# Mutations in a minibinder designed against a Moraxella osloensis DUF2958 protein

The target was the DUF2958 domain-containing protein from Moraxella osloensis.

Target sequence: MKNSAYVPPRQLNALTEEQKAKIDEIFDTMPKTYEQDGLGDEAVAHLHYMVETPNGYTCHWFITEKDMEEPQYQAFGLVRLHNWPSELGYISLVELCEIDSMKLDLDFKPTTLSQIYATYLNAA

Starting binder sequence: IEELRRRVERAPGDSYAAARAAALIARYLIEGGPSDEEELEELRELWKRAAEISREEREREKRERLQ

Predicted starting complex, target first:
């Protein structure tokens, strides 16, 4: 797979070839830096990273734009850490995958930020 | 926490540094680094500041591109 650096290492061994192809397709087709600028809450997140830890922290990263260059140090999206207010900002996918408990949500479907606020972030 | 403070302080003007600081703040939180409520609140403030810098740098970079 082309994008193994952006999949949490613990998950790589368990991915089927179909899952690997879907992840690569998402990266190949998702917006790049600035391509969703101006959409506000209508911007679409294409990837969802999450953490659920034994110490009670649940964190979410919803990626709306990948970095226009490799490696993906400056992807962009919406982040909610624990119960803190969510923030839009640059997201380093390489650094996220260094977090041992990180999971790429394999069931995530493209979702607008407005919908993410209503569903994923409302349950906090 | 002192290193995270330093990274956030140095991040203005550098979108990569802001993204890296944000990632390291998240990692510190997730790995249970804050020892008390005071550290947790400081980490929250650092997180907010790193995100603000990210957005400021993105807007500046966009403006430079558009002229």
């Amino acid at each position: 797979m082309k994008n193994s650096a952006y999949v949490p290492p613990r998950q790589l061994n368990a991915l089927t070839e179909e899952q690997k192809a879907k992840i690569d397709e998402i990266f190949d087709t998702m917006p790049k830096t600035y391509e969703q600028d101006g959409l506000g809450d209508e911007a679409v997140a294409h990837l969802h990273y999450m953490v659920e830890t034994p110490n009670g922290y649940t964190c979410h990263w919803f990626i709306t734009e990948k970095d226009m260059e490799e490696p993906q140090y400056q992807a962009f999206g919406l982040v909610r850490l624990h119960n803190w207010p969510s923030e839009l900002g640059y997201i380093s996918l390489v650094e996220l995958c260094e977090i041992d408990s990180m999971k790429l949500d394999l069931d995530f479907k493209p979702t607008t930020l407005s919908q993410i606020y209503a569903t994923y972030l409302n349950a906090a | 926490i002192e290193e995270l403070r330093r990274r956030v302080e140095r991040a203005p003007g550098d979108s990569y540094a802001a993204a890296r600081a944000a990632a390291l703040i998240a990692r510190y939180l997730i790995e249970g680094g804050p020892s008390d409520e005071e550290e947790l609140e400081e980490l929250r403030e650092l997180w907010k500041r790193a995100a603000e810098i990210s957005r400021e740098e993105r807007e500046r970079e966009k403006r430079e591109r558009l002229q």

All structures and binding outcomes described here were computed predictions, and none was tested by experiment.

## Glutamate in place of Arg20, methionine in place of Ala23, lysine in place of Gly32

In the starting binder's second helix, Arg20 formed a salt bridge with target Glu95, Ala23 lay against that glutamate, and Gly32 grazed target Asn55. With all three mutations, predicted binding was essentially unchanged, and the starting design remained the parent. Met23 reached target Leu96, Glu20 put a negative charge beside target Glu95, and Lys32 found no stable partner. Added packing may have offset the repulsion.

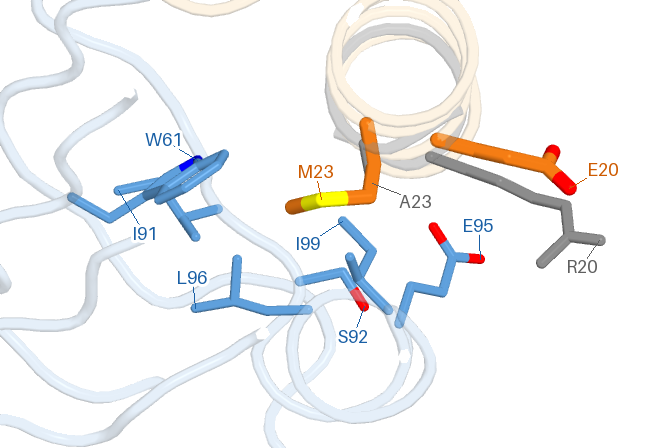
Binder Met23 and Glu20 near target Glu95 and Leu96, with old side chains gray, new ones orange and target residues blue. Dashes in these pictures mark polar contacts in a single prediction; the text goes by what most predictions agree on, which may be fewer bonds.

## Leucine in place of Arg20, methionine in place of Ala22, phenylalanine in place of Trp47

Binder Arg20 paired with target Glu95, Ala22 had no lasting contact, and Trp47, in the third helix, rested on target Val79, Leu81, Trp84 and Glu87. This candidate ranked higher and became the parent. Leu20 lay against target Glu95, Met22 reached target Gly89, and Phe47 kept all the tryptophan's partners. A better nonpolar fit was plausible, although no single mutation could be credited.

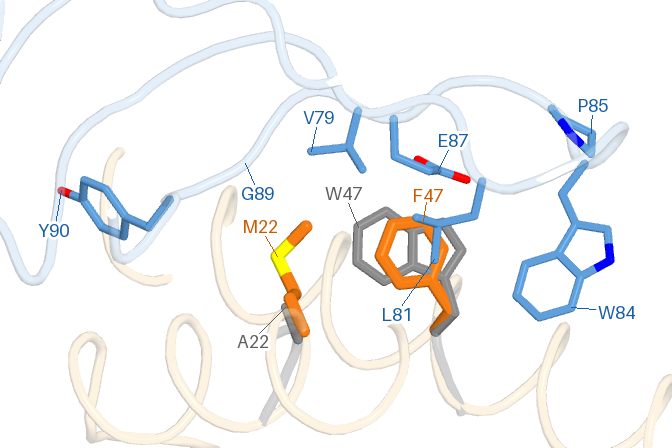
Binder Phe47 and Met22 with target Val79, Leu81, Trp84, Glu87 and Gly89.

## Lysine in place of Ala26

Ala26, in the binder's second helix, faced target Trp61 and Leu81. Lysine was predicted to impair binding severely and was not kept. The longer side chain also reached target Leu96 and Ile99, probably forcing bulk and an unpaired charge into a hydrophobic patch.

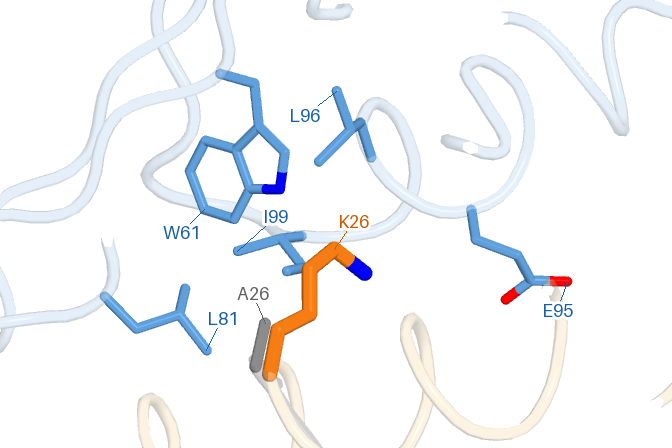
Lysine in place of binder Ala26, among target Trp61, Leu81, Leu96 and Ile99.

## Lysine in place of Arg44

Arg44, in the binder's third helix, leaned on target Trp84. The modelled interface improved with lysine, and the mutation was carried forward. Lys44 retained both the positive charge and the contact with that indole ring, so the contacts did not explain the gain.

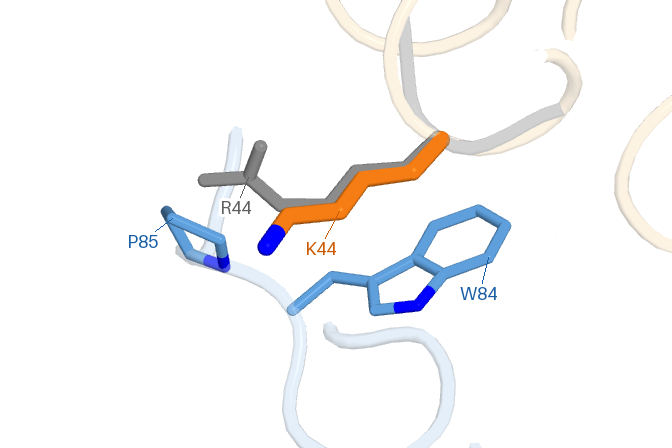
Lysine in place of binder Arg44, beside target Trp84 and Pro85.

## Asparagine in place of Ala51

Further along the third helix, binder Ala51 sat against target Glu87. The asparagine candidate ranked far lower than the parent and was dropped. Asn51 touched the same residue without adding a hydrogen bond, which suggested that a larger polar group was poorly accommodated so close to the target strand.

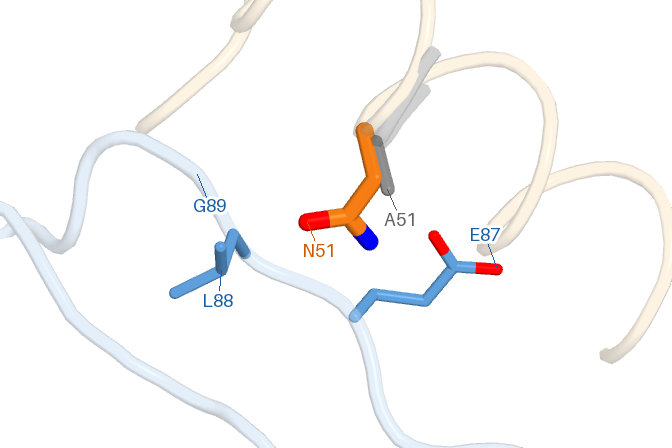
Asparagine in place of binder Ala51, near target Glu87, Leu88 and Gly89.

## Tyrosine in place of Phe47

Binder Phe47 contacted target Val79, Leu81, Trp84 and Glu87. Predicted binding was reduced with tyrosine, so phenylalanine stayed. Tyr47 had the same partners, and its added hydroxyl may have been crowded or poorly solvated in this largely nonpolar site.

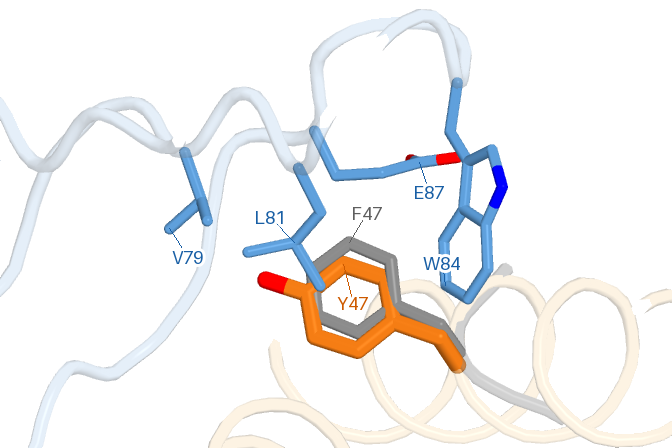
Tyrosine in place of binder Phe47, with target Val79, Leu81, Trp84 and Glu87.

## Leucine in place of Ser15, glutamine in place of Arg55, aspartate in place of Glu59

Binder Ser15 hydrogen-bonded to target Gln74 and touched Tyr90. Binder Arg55 formed a salt bridge with target Glu87 and a hydrogen bond to the Leu88 backbone, while binder Glu59 lay near target Asp37. The modelled interface deteriorated sharply, and the parent was retained. Leu15 kept its neighbours but lost the hydrogen bond, Gln55 kept the backbone bond but lost the salt bridge, and Asp59 made no persistent contact. The lost polar interactions were the likely cost, though their shares could not be separated.

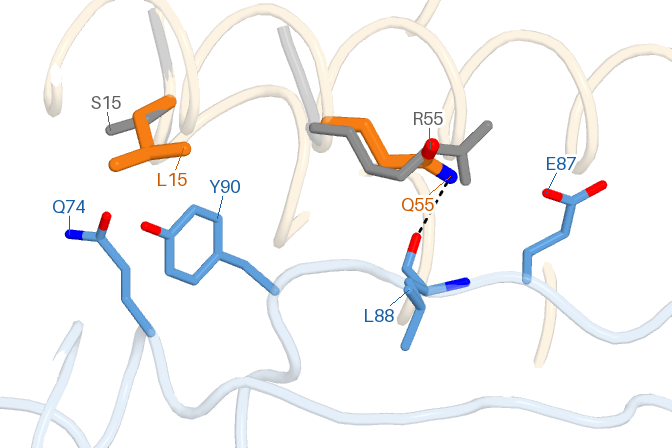
Binder Gln55 and Leu15 with target Gln74, Glu87, Leu88 and Tyr90.

## Aspartate in place of Phe47

The ring of binder Phe47 spanned target Val79, Leu81, Trp84 and Glu87. Aspartate greatly reduced predicted binding and was discarded. Of those target residues, Asp47 reached only Leu81 and Trp84. It probably left the hydrophobic surface poorly covered while bringing a negative charge toward target Glu87.

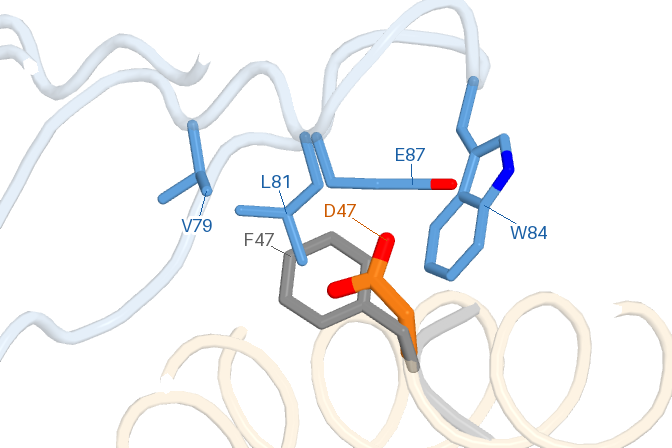
Aspartate in place of binder Phe47, with target Val79, Leu81, Trp84 and Glu87.

## Leucine in place of Glu61

Glu61, late in the binder's third helix, hydrogen-bonded to target Tyr90. With leucine the candidate ranked lower, leaving the parent in place. Leu61 only brushed target Tyr34 and Tyr90, and such slight contact apparently did not replace the hydrogen bond.

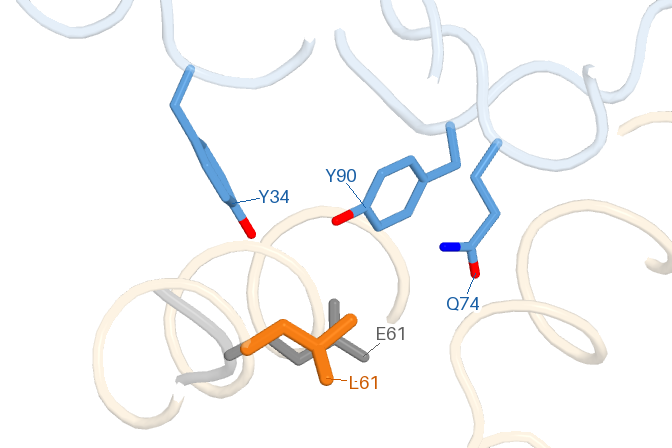
Leucine in place of binder Glu61, near target Tyr34, Gln74 and Tyr90.

## Lysine in place of Glu59

Binder Glu59 held its negative charge close to target Asp37. Reversing the charge left predicted binding about the same, and the mutation was not adopted. Lys59 formed no stable contact with the target, suggesting that the original repulsion had mattered little.

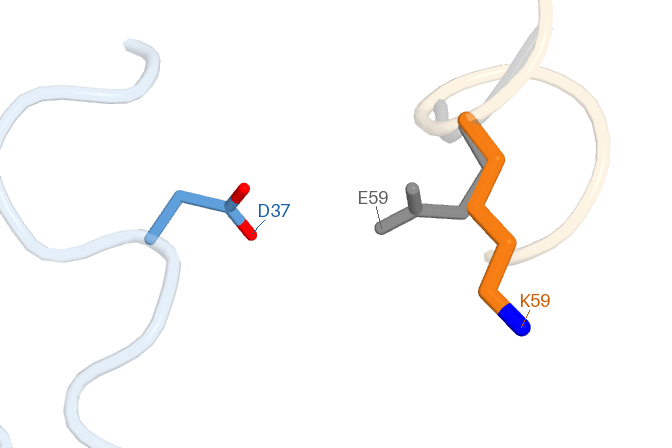
Lysine in place of binder Glu59, with target Asp37.

## Valine in place of Ile1

Ile1 lay in the binder's N-terminal loop and had no regular partner on the target. Valine was predicted to improve binding, and this candidate became the parent. Val1 likewise stayed clear of the target, so the contacts offered no explanation.

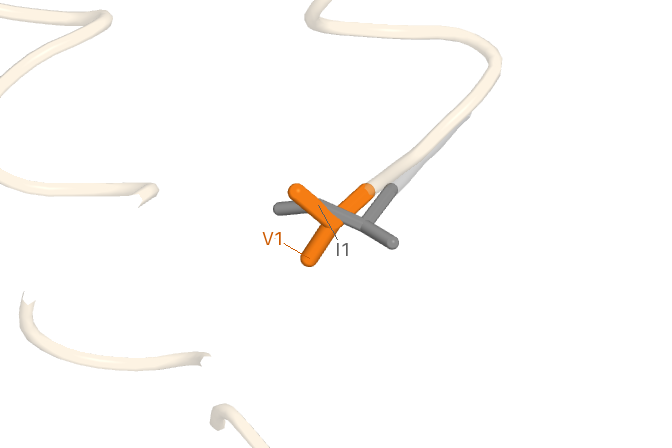
Valine in place of binder Ile1, with no target residue near enough to be drawn.

## Histidine in place of Phe47

In the parent, Phe47 still covered target Val79, Leu81, Trp84 and Glu87. The histidine candidate ranked about level, and phenylalanine was retained. His47 preserved all these contacts. Taken with tyrosine and aspartate, this suggested that the site suited a compact aromatic ring and tolerated some polarity within it.

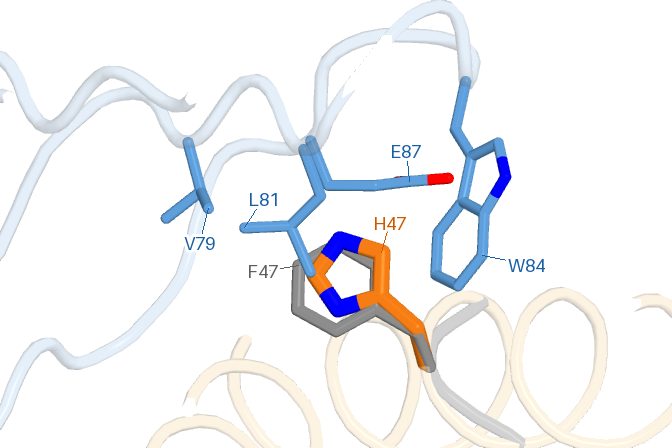
Histidine in place of binder Phe47, with target Val79, Leu81, Trp84 and Glu87.

## Tyrosine in place of Arg27, glutamate in place of Leu43, leucine in place of Arg58

Binder Arg27 touched target Glu98 and Ile99, and binder Leu43 touched target Trp84. Binder Arg58 lay among target Tyr34, Phe76 and Tyr90, forming salt bridges with target Asp37 and Glu65. Predicted binding fell steeply, and none of the mutations was kept. Tyr27 lost target Glu98, Glu43 set a charge against the tryptophan, and Leu58 kept the aromatic contacts without the salt bridges. Losing those bridges was a likely cause, but the other mutations could also have contributed.

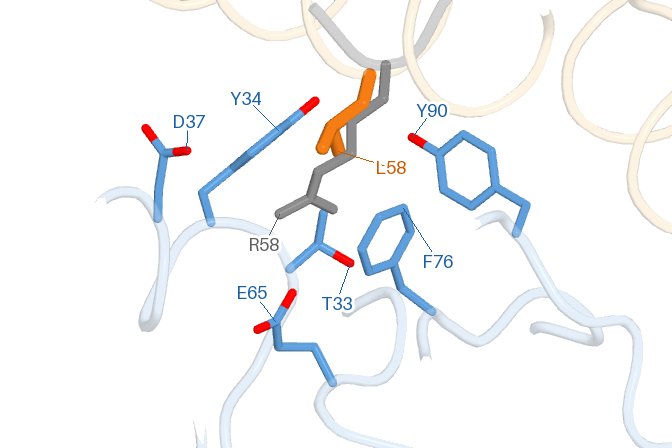
Leucine in place of binder Arg58, among target Tyr34, Asp37, Glu65, Phe76 and Tyr90.

## Asparagine in place of Ala19, proline in place of Ala23, glutamine in place of Glu61

Binder Ala19 and Ala23 rested on target Tyr90 and Glu95, respectively, and binder Glu61 hydrogen-bonded to that tyrosine. The candidate ranked far lower and was set aside. Asn19 and Gln61 gained hydrogen bonds to target Gln74, while Pro23 only skimmed target Tyr90 and Ser92. Binder Ser15 and Tyr16 lost their target contacts. Proline may have distorted the second helix, or asparagine displaced the serine, but neither was tested alone.

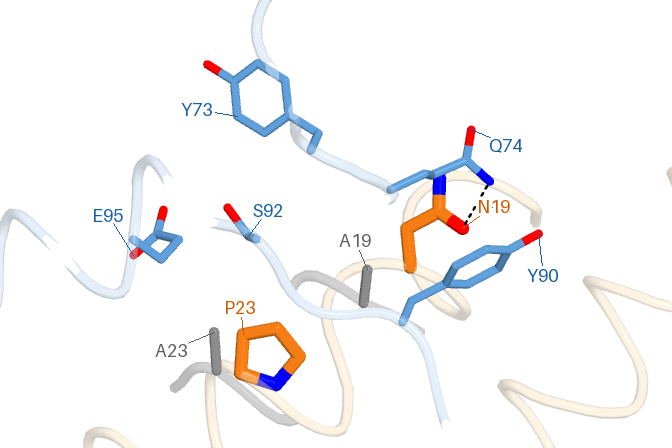
Binder Asn19 and Pro23 with target Gln74, Tyr90, Ser92 and Glu95.

## Alanine in place of Arg58

Binder Arg58 engaged both the acidic Asp37 and Glu65 and the aromatic Tyr34, Phe76 and Tyr90 of the target. With alanine, the modelled interface deteriorated greatly, so arginine stayed. Ala58 touched target Tyr90 and made a backbone hydrogen bond to target Tyr34, but the salt bridges and most aromatic packing disappeared. This single mutation indicated that the site depended on arginine's reach and probably its charge.

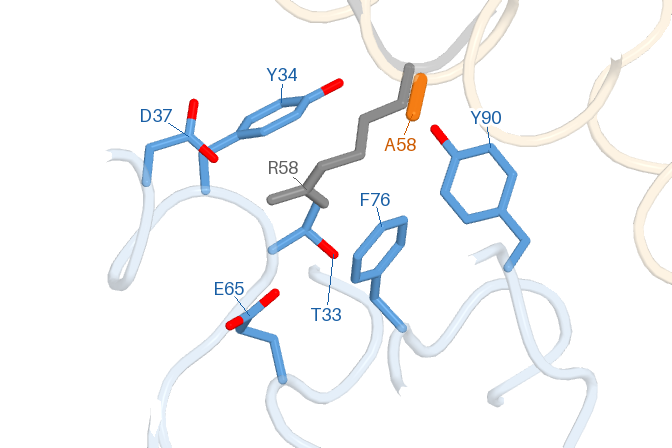
Alanine in place of binder Arg58, with target Tyr34, Asp37, Glu65, Phe76 and Tyr90.

## Tryptophan in place of Leu29

Leu29, late in the binder's second helix, contacted target Tyr57 and Trp84. Tryptophan was predicted to impair binding and was not retained. Trp29 additionally reached target Cys59 and His82, but binder Ile30 lost contact with target Trp61. The bulky ring may have unseated its neighbour.

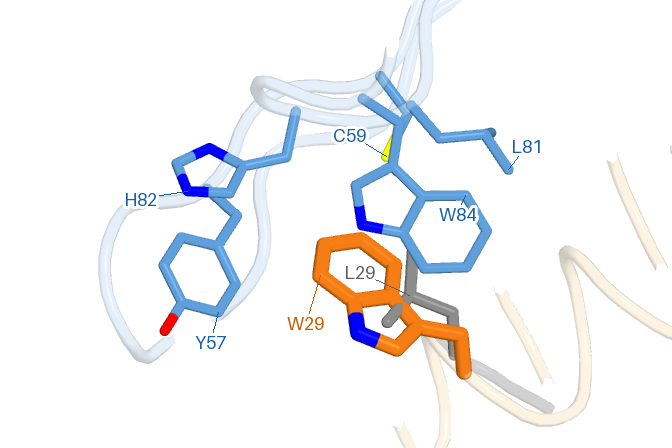
Tryptophan in place of binder Leu29, near target Tyr57, Cys59, His82 and Trp84.

## Arginine in place of Tyr16

Early in the second helix, binder Tyr16 lay against target Tyr73. Arginine made no appreciable difference to predicted binding, and the parent stood. Arg16 touched target Tyr73 and Gln74, so its long side chain could apparently substitute for the ring.

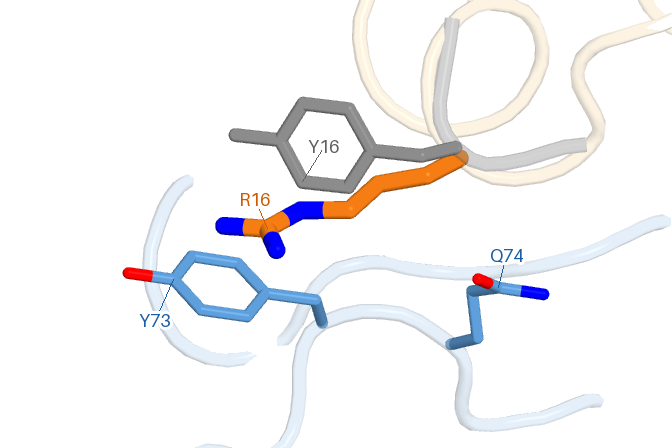
Arginine in place of binder Tyr16, beside target Tyr73 and Gln74.

## Glutamine in place of Leu29

Binder Leu29 presented a nonpolar surface to target Tyr57 and Trp84. The glutamine candidate ranked lower and was not carried forward. Gln29 kept both partners, but binder Ile30 lost target Thr53 and Trp61, and binder Met22 lost target Gly89. As with tryptophan, replacing leucine seemed to disturb the seating of the second helix.

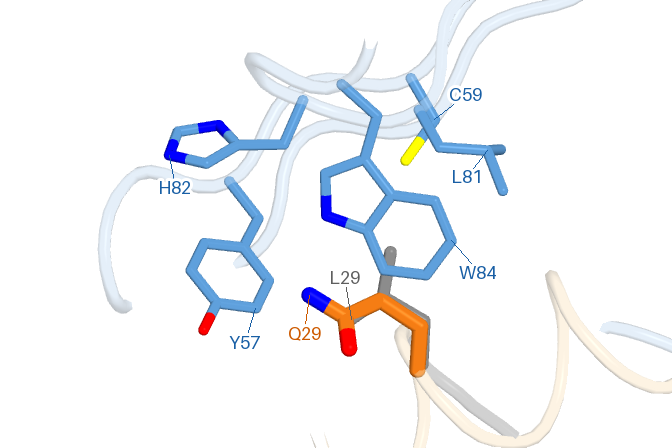
Glutamine in place of binder Leu29, near target Tyr57, Leu81 and Trp84.

## The final design

The best design carried valine in place of Ile1, leucine in place of Arg20, methionine in place of Ala22, lysine in place of Arg44 and phenylalanine in place of Trp47. It ranked far higher than the starting binder, and its interface was predicted with confidence.

Final binder sequence: VEELRRRVERAPGDSYAAALAMALIARYLIEGGPSDEEELEELKELFKRAAEISREEREREKRERLQ

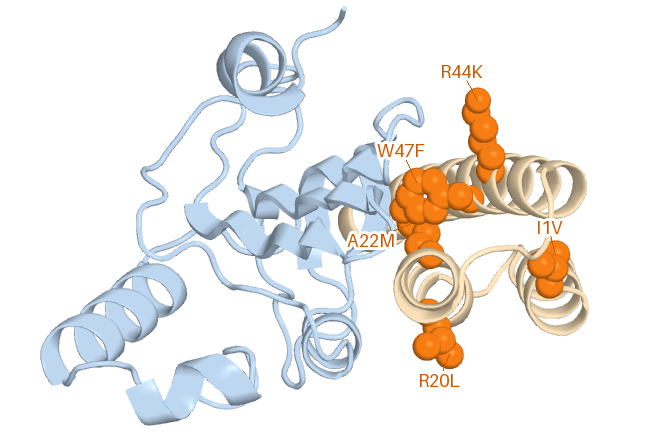
The final complex, with the target pale blue, the binder pale orange and the side chains that differed from the start as orange spheres.

## What the predictions favored

On the target's hydrophobic surface, the predictions favored closely fitting side chains: a small one at binder position 26, leucine at 29 and a compact aromatic ring, phenylalanine or histidine, at 47. Binder Ile30, never itself mutated, covered target Val51, Thr53, Cys59, Trp61 and Ile99, and every candidate that lost its Trp61 contact ranked lower. Lysine was preferred to arginine at binder position 44, whereas Leu20 and Met22 were supported only jointly with Phe47. The gain from Val1 remained unexplained.

Among polar contacts, the clearest preference was for binder Arg58, which matched a mixed acidic and aromatic site. A hydrogen-bonding partner for target Tyr90 was favored at binder position 61, and combined mutations gave less direct support to binder Ser15 and Arg55. Binder positions 16 and 59 each tolerated a basic residue.

The predictions argued against lysine at 26, aspartate or tyrosine at 47, asparagine at the small position 51, a bulkier or polar residue at 29, loss of arginine at 58 and, less certainly, proline within the second helix. Reaching more target residues did not by itself improve predicted binding.